Nanobody variants against the small subunit of nitrite reductase

The target is the small subunit of a bacterial NAD(P)H nitrite reductase, and the binder is a 123-residue nanobody.

Target sequence: MDKGKGGKYMNTQQVNLGSIDQIGLGHGHCFIVEGKKIAVFRLRGGELKAIEHLCPHDQGPLADGMIGDGKVVCPLHGHKFDLSTGEGSEGRECVKVFKIEEKDGQIFVEVF

Starting nanobody: QVQLQESGGGLVQPGGSLRLSCAASGFTVAPIGMGWVRQAPGEGREWVSAINWISGRAYYADSVKGRFTIARDNVKNTLYLLMDSLKSDDTAVYYCARQAAAGRYEGLEYAYWGQGTQVTVSS

The predicted pose of the binder on its target:
């Protein structure tokens, strides 16, 4: 129940990115959401994963990276990131992970 | 809005222990990295420790490794720093901090900061 002061209550920022068909199975796609670049991956089992697009080491475009074993490989210098935790294989690096779901063929992501 | 509130600071003798807490509120997505940064009087900020919120993997500055333990409670949305074997050099304001973007844990580029809690180690 909304107990606010009668104004608009905007606690959740879920954004519709459009059709899941924008992303091939086993591939990633970069979306720009309110100024943020988000890499969305469609795993071969159909699961969606979403992380920040730019690699923290070299700003490599993670959406263009190869996917395997639950990780993405940055195309510039090969740094790997876990798609569920954001943890970098080089240790002290990480990327932000976003909540994402598919509903009726549409992609919804929580950015904030 | 994102808010971080530290507590648990105080005056302690050398060799003593303290537990710092950081209550986090206003998040719409889980943080990736949260950590502790300290600032001694007249000095710059020094990264102390960080934890990946999802995996629970912890990282420490060499100056505190073996003496400090970082932990998080996903249910209470609370970050902790357990400080043992405290030394006078540990005297500082301790800030809880949260990353907003991809980066390195020790890079001091945290987007959200608490107001800090004073830890004083003095005989």
């Amino acid at each position: 129940m909304d107990k606010g002061k009668g104004g608009k209550y905007m606690n959740t920022q879920q954004v519709n990115l459009g059709s899941i068909d924008q992303i091939g199975l086993g591939h990633g796609h970069c979306f720009i959401v309110e100024g943020k670049k988000i890499a969305v991956f469609r795993l071969r089992g159909g699961e969606l994963k979403a992380i920040e697009h730019l690699c923290p080491h070299d700003q490599g475009p993670l959406a263009d990276g190869m996917i395997g074993d639950g990780k993405v490989v940055c195309p510039l210098h090969g740094h790997k990131f876990d798609l569920s935790t954001g943890e970098g294989s080089e240790g002290r690096e990480c990327v932000k992970v976003f909540k994402i779901e598919e509903k009726d063929g549409q992609i919804f992501v929580e950015v904030f | 809005q994102v808010q971080l509130q530290e507590s648990g600071g105080g005056l302690v003798q050398p060799g003593g222990s303290l537990r710092l807490s950081c209550a986090a509120s206003g998040f719409t997505v889980a943080p990736i990295g949260m950590g502790w940064v300290r600032q001694a009087p007249g000095e710059g900020r020094e990264w102390v420790s960080a934890i990946n919120w999802i995996s629970g993997r912890a990282y420490y500055a060499d100056s505190v490794k073996g003496r400090f333990t970082i932990a998080r409670d996903n249910v209470k949305n609370t970050l902790y720093l357990l400080m043992d074997s405290l030394k006078s050099d540990d005297t500082a304001v301790y800030y809880c901090a949260r990353q907003a973007a991809a980066g390195r844990y020790e890079g001091l580029e945290y987007a959200y900061w608490g107001q800090g809690t004073q830890v004083t180690v003095s005989s």

The site consists mostly of target loops, including T85, E87 and the stretch from R92 to V97, with E52 and F112 on strands. Numbering is sequential along each chain and follows no antibody scheme, and all mutations are in the binder. The structures and effects on binding are a computational model's estimates, and none has been measured.

1. Is the binder predicted to attach better after V29D in CDR1? Result: Yes, it is predicted to attach better. V29 rests against target K96 and F112, whereas D29 forms a salt bridge with K96. A negative charge probably suits this lysine better than nonpolar contact does. The mutant becomes the current lead.

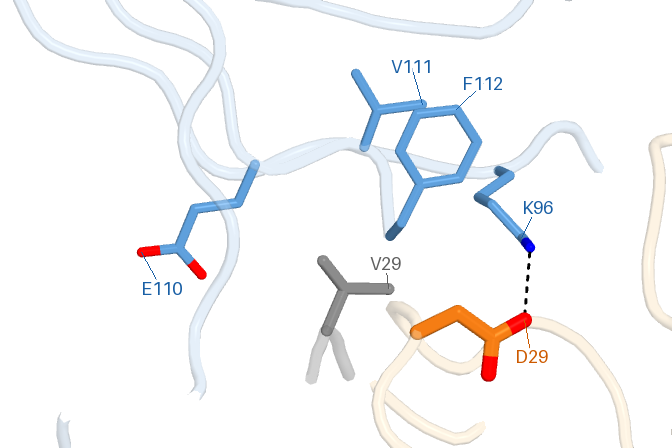
V29D near target K96 and F112, with the old side chain gray, the new one orange and target residues blue. Throughout, dashed lines are the polar contacts of just the one model drawn; the description keeps to bonds found in a majority of the models.

2. Will the target be bound less tightly after N52D in CDR2? Result: Yes, far less tightly, by prediction. N52 hydrogen-bonds to the backbone of target T85, while the mutant cannot be placed reliably. Aspartate lacks the amide's hydrogen-bond donor and may also be repelled by nearby target E87.

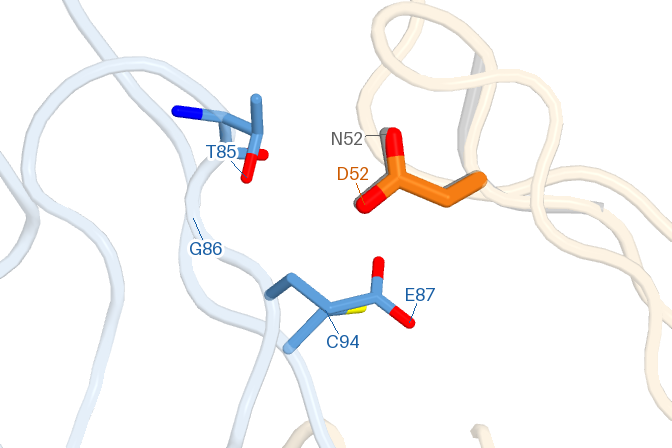
N52D laid onto the earlier design's pose, near target T85, G86 and E87.

3. Does D29Y in CDR1 do anything to binding? Result: Yes, it greatly weakens predicted binding. Tyrosine cannot replace the salt bridge to target K96, and no dependable complex emerges. With aspartate ahead of both valine and tyrosine, charge appears to matter here, and the ring may also be too bulky.

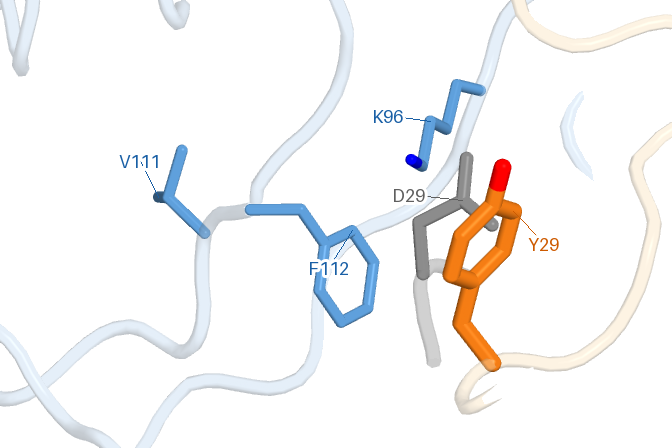
D29Y beside target K96, V111 and F112.

4. How would you characterise the outcome of I54V in CDR2? Result: Severely impaired binding is predicted. I54 lies against target T85 and V97, and the mutant's placement is uncertain. Valine, one carbon shorter, may not span these residues, though that hardly explains so large a loss.

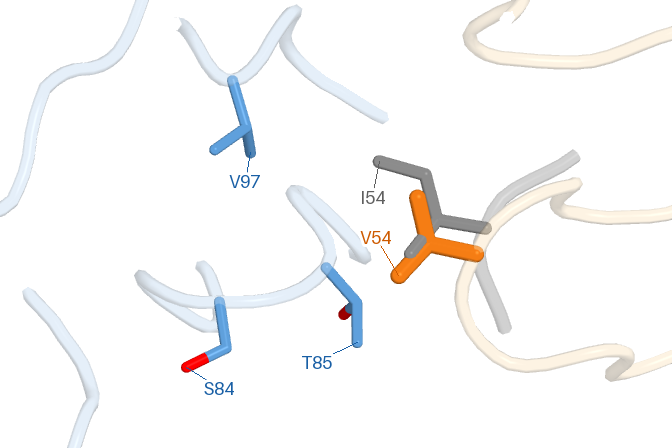
I54V with target S84, T85 and V97.

5. True or false: I32V in CDR1 with Y105F in CDR3 strengthens binding? Result: False; modelled binding gets much weaker. I32 touches target C94, V95 and K96, while Y105 lies along target R92 to C94 and shares a backbone hydrogen bond with R92. The mutant, lacking a carbon at one position and a hydroxyl at the other, has no trustworthy pose. Neither mutation can be blamed alone.

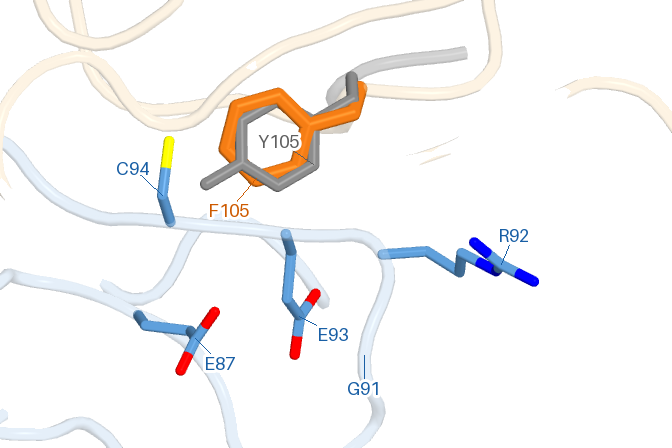
Y105F with target E87, R92, E93 and C94.

6. You need a binder at least as good as the current lead. Does A30W in CDR1 clear that bar? Result: No, it is predicted to fall short. A30 only grazes target K96, whereas W30 spreads over target K96, F98, E110, V111 and F112. These contacts do not explain the decline, but they show that covering more surface need not help.

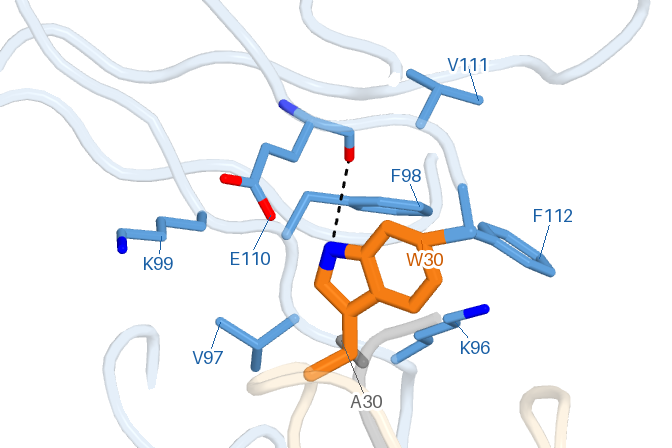
A30W with target K96, F98 and E110 to F112.

7. Does the binder attach better after R104L in CDR3? Result: No, it is expected to attach far less well. R104 forms a salt bridge with target E93, and the leucine mutant finds no convincing placement. Losing the positive charge is a plausible cause.

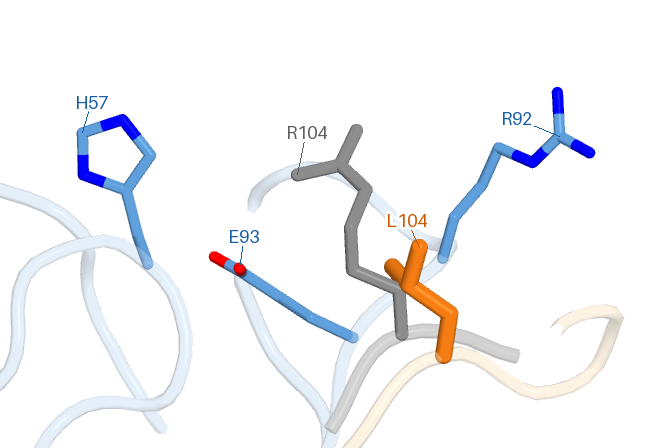
R104L near target H57, R92 and E93.

8. Will the target be held less tightly after R104G? Result: Yes, much less tightly in the model. Glycine also removes the charge that pairs with target E93, and the pose is again uncertain. Since leucine and glycine both fare badly, the missing arginine seems to matter more than its replacement's size.

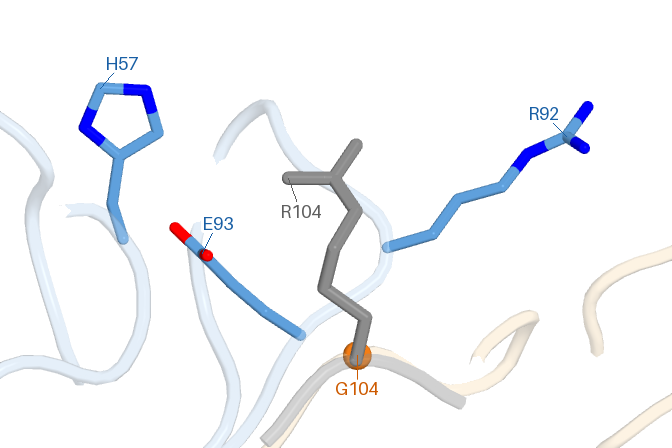
R104G near target H57, R92 and E93.

9. Do A102G and E106D together in CDR3 affect binding at all? Result: Yes, they strengthen predicted binding. G102 keeps the backbone hydrogen bond to target E52 but gives up alanine's contact with target P56 and V95. D106, like E106, lies against target R92 and forms a salt bridge with it. Binder framework residue W47 now meets that arginine too, while binder I54 leaves target V97. The smaller residues may let the loop settle better, though their contributions cannot be separated. Both join V29D in the current lead.

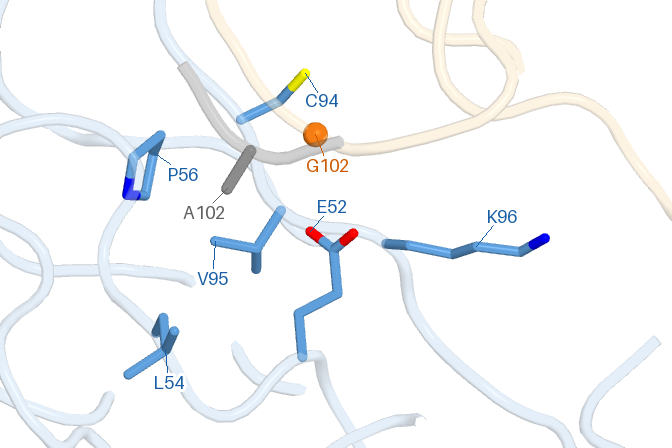
A102G with target E52, P56 and V95.

10. What is the binding outcome of R104W in CDR3? Result: Impaired binding is predicted. In the current lead, R104 only brushes target R92 and E93, whereas W104 sits against target H57 and E93. A positive charge near that glutamate may be useful even without a steady salt bridge.

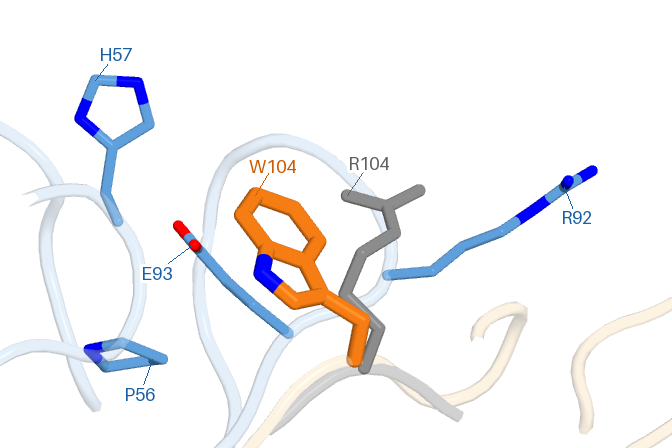
R104W beside target H57, R92 and E93.

11. True or false: A100D with G103W in CDR3 strengthens binding? Result: False; computed binding is far weaker. Binder position 100 has scant contact with target K96 either way. W103 keeps the backbone hydrogen bond with target C94 and adds packing there, but the nanobody shifts. Binder R104 gains a salt bridge to target E93, while binder W47 and Y59 part from target R92, and Y59 loses its hydrogen bond to target E87. The tryptophan's bulk could drive this shift, although A100D may contribute.

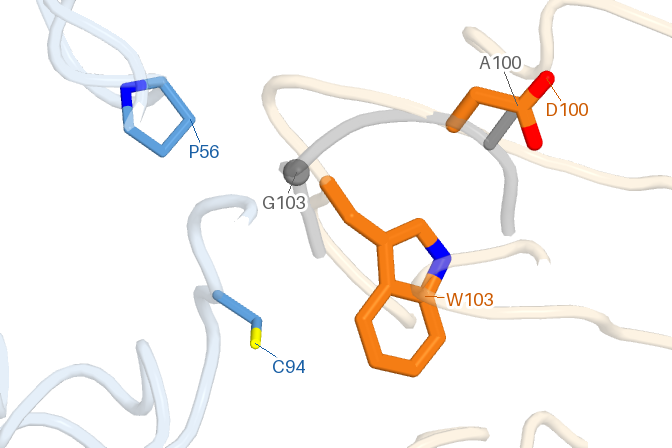
G103W and A100D, with target P56 and C94.

12. Does D106S in CDR3 at least match the current lead? Result: No, its predicted binding falls short. Serine makes no lasting target contact, so the salt bridge and packing with target R92 disappear, as does binder W47's contact with it. The acidic side chain probably helps hold this arginine in place.

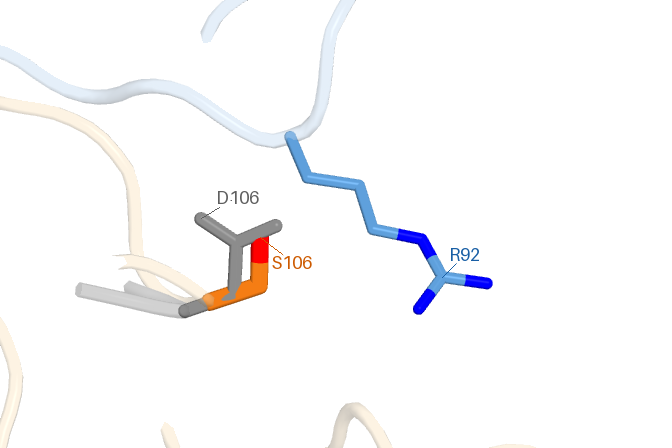
D106S and target R92.

13. Does the binder attach better when R104L is made in the current lead, with its altered CDR3? Result: No, it is modelled to attach less well. L104 rests on target E93, which R104 only skims. The penalty is smaller than in mutant 7, perhaps because there is now no salt bridge to lose, only a looser attraction.

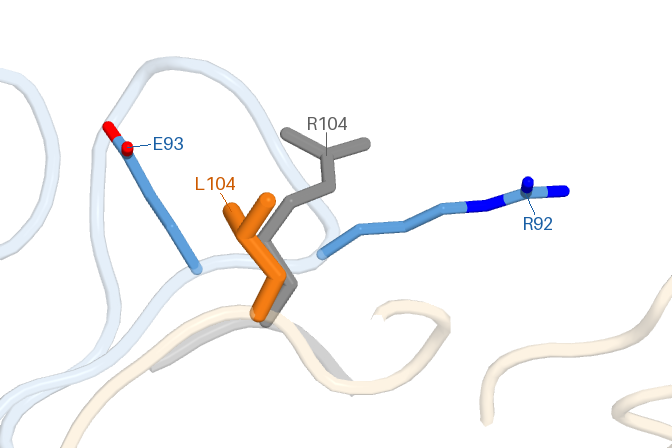
R104L beside target R92 and E93.

14. Will the target be bound less tightly after G103T in CDR3? Result: Yes, less tightly, according to the prediction. The backbone hydrogen bond with target C94 survives, so the contacts offer no explanation. Glycine's backbone freedom may suit this position, which would also fit mutant 11.

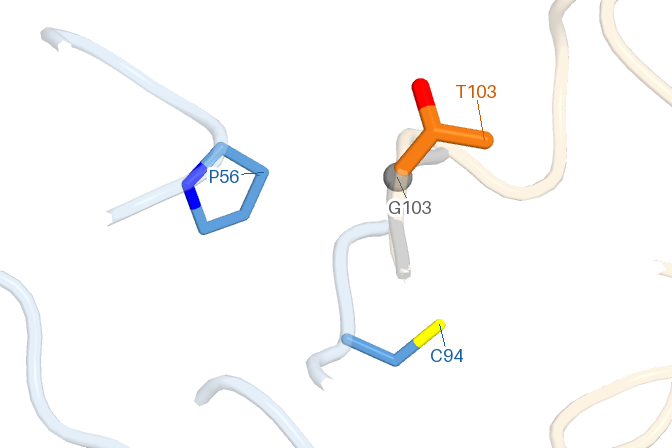
G103T near target P56 and C94.

15. Does I32A in CDR1 make any difference to binding? Result: Yes, it strengthens computed binding. I32 contacts target C94 and K96, while A32 keeps only K96, and binder I54 regains target V97. A smaller side chain may let neighbouring CDR2 sit closer. The current lead takes on I32A.

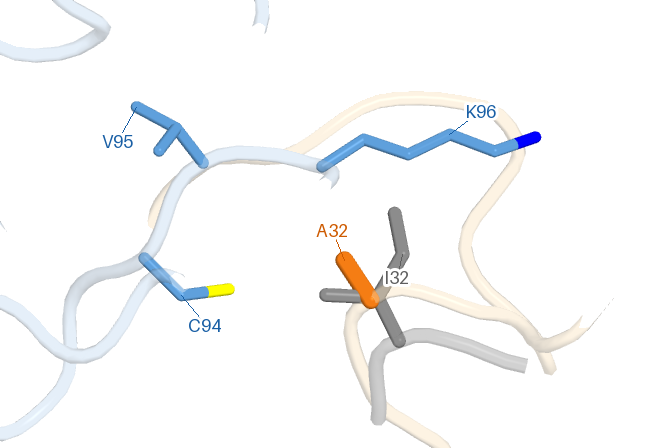
I32A with target C94, V95 and K96.

16. How would you describe the effect of A101L in CDR3? Result: Improved binding is predicted. A101 scarcely reaches target E52, whereas L101 leans on target K96. The backbone hydrogen bond to that lysine passes from binder A100 to binder A30. Leucine plausibly suits the lysine's nonpolar stem, and the mutation is carried forward.

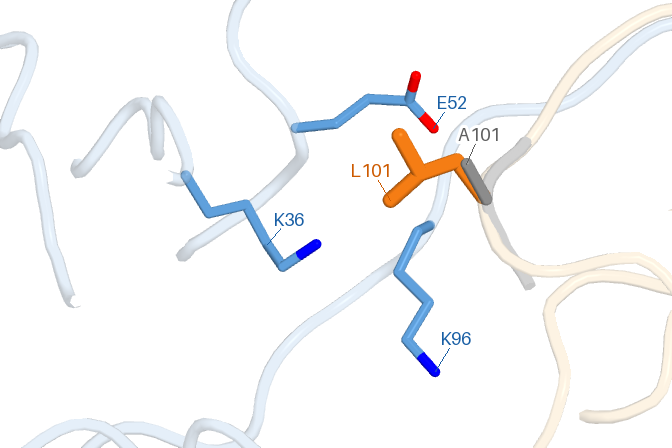
A101L with target K36, E52 and K96.

17. True or false: P31R with A32V in CDR1 strengthens binding? Result: False; predicted binding drops sharply. P31 and A32 have only marginal target contact, whereas R31 meets target V97 and K99, and V32 meets target K96. Binder D29 adds packing on that lysine, but binder A30 loses its hydrogen bond to it, and binder L101 leaves it for target E52. Crowding, loss of proline's rigidity or positive charge near the lysines could be responsible, and neither mutation is tested alone.

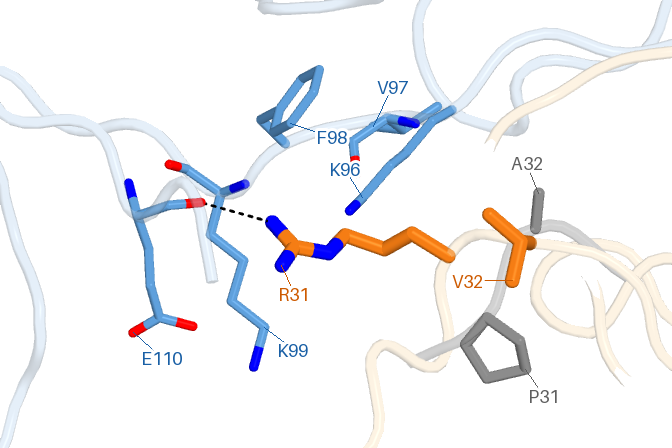
P31R and A32V near target K96, V97 and K99, with the old binder laid onto the new pose.

The best design overall is mutant 16, which carries V29D, I32A, A101L, A102G and E106D. It is predicted to bind far better than the starting nanobody, and its interface is modelled with confidence.

Final nanobody: QVQLQESGGGLVQPGGSLRLSCAASGFTDAPAGMGWVRQAPGEGREWVSAINWISGRAYYADSVKGRFTIARDNVKNTLYLLMDSLKSDDTAVYYCARQALGGRYDGLEYAYWGQGTQVTVSS

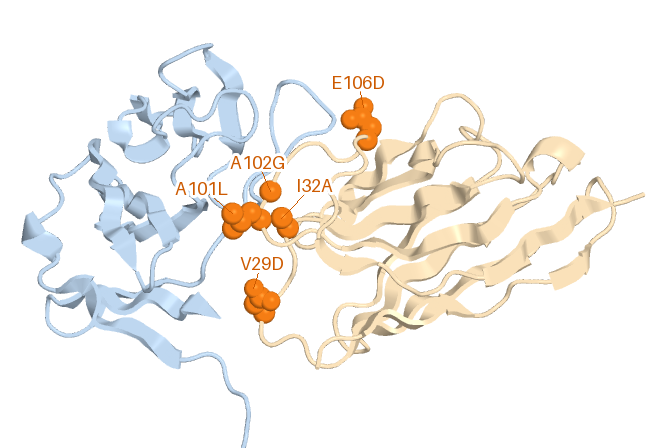
The whole final complex, with the target pale blue, the binder pale orange and side chains that differ from the start as orange spheres.

For this target, the predictions favor acidic side chains opposite K96 and R92, backed by nonpolar contact. Target K96 is met by binder D29, L101 and the backbone of A30. Target R92 is met by binder D106 and the aromatic W47, Y59 and Y105. Around target T85, E87 and V97, the preferred binder keeps a neutral amide at N52 and the full reach of I54, while its R57 pairs with E87.

The predictions also favor a small binder residue at 32, glycine at 103, whose backbone bonds to target C94, and arginine at 104 near target E93. Binder G102 bonds to target E52, but is favored only as tested, alongside D106. The changes to avoid are removing the charges at binder 29, 104 or 106, placing an acid at 52, shortening 54, and adding bulk at 30 or 103.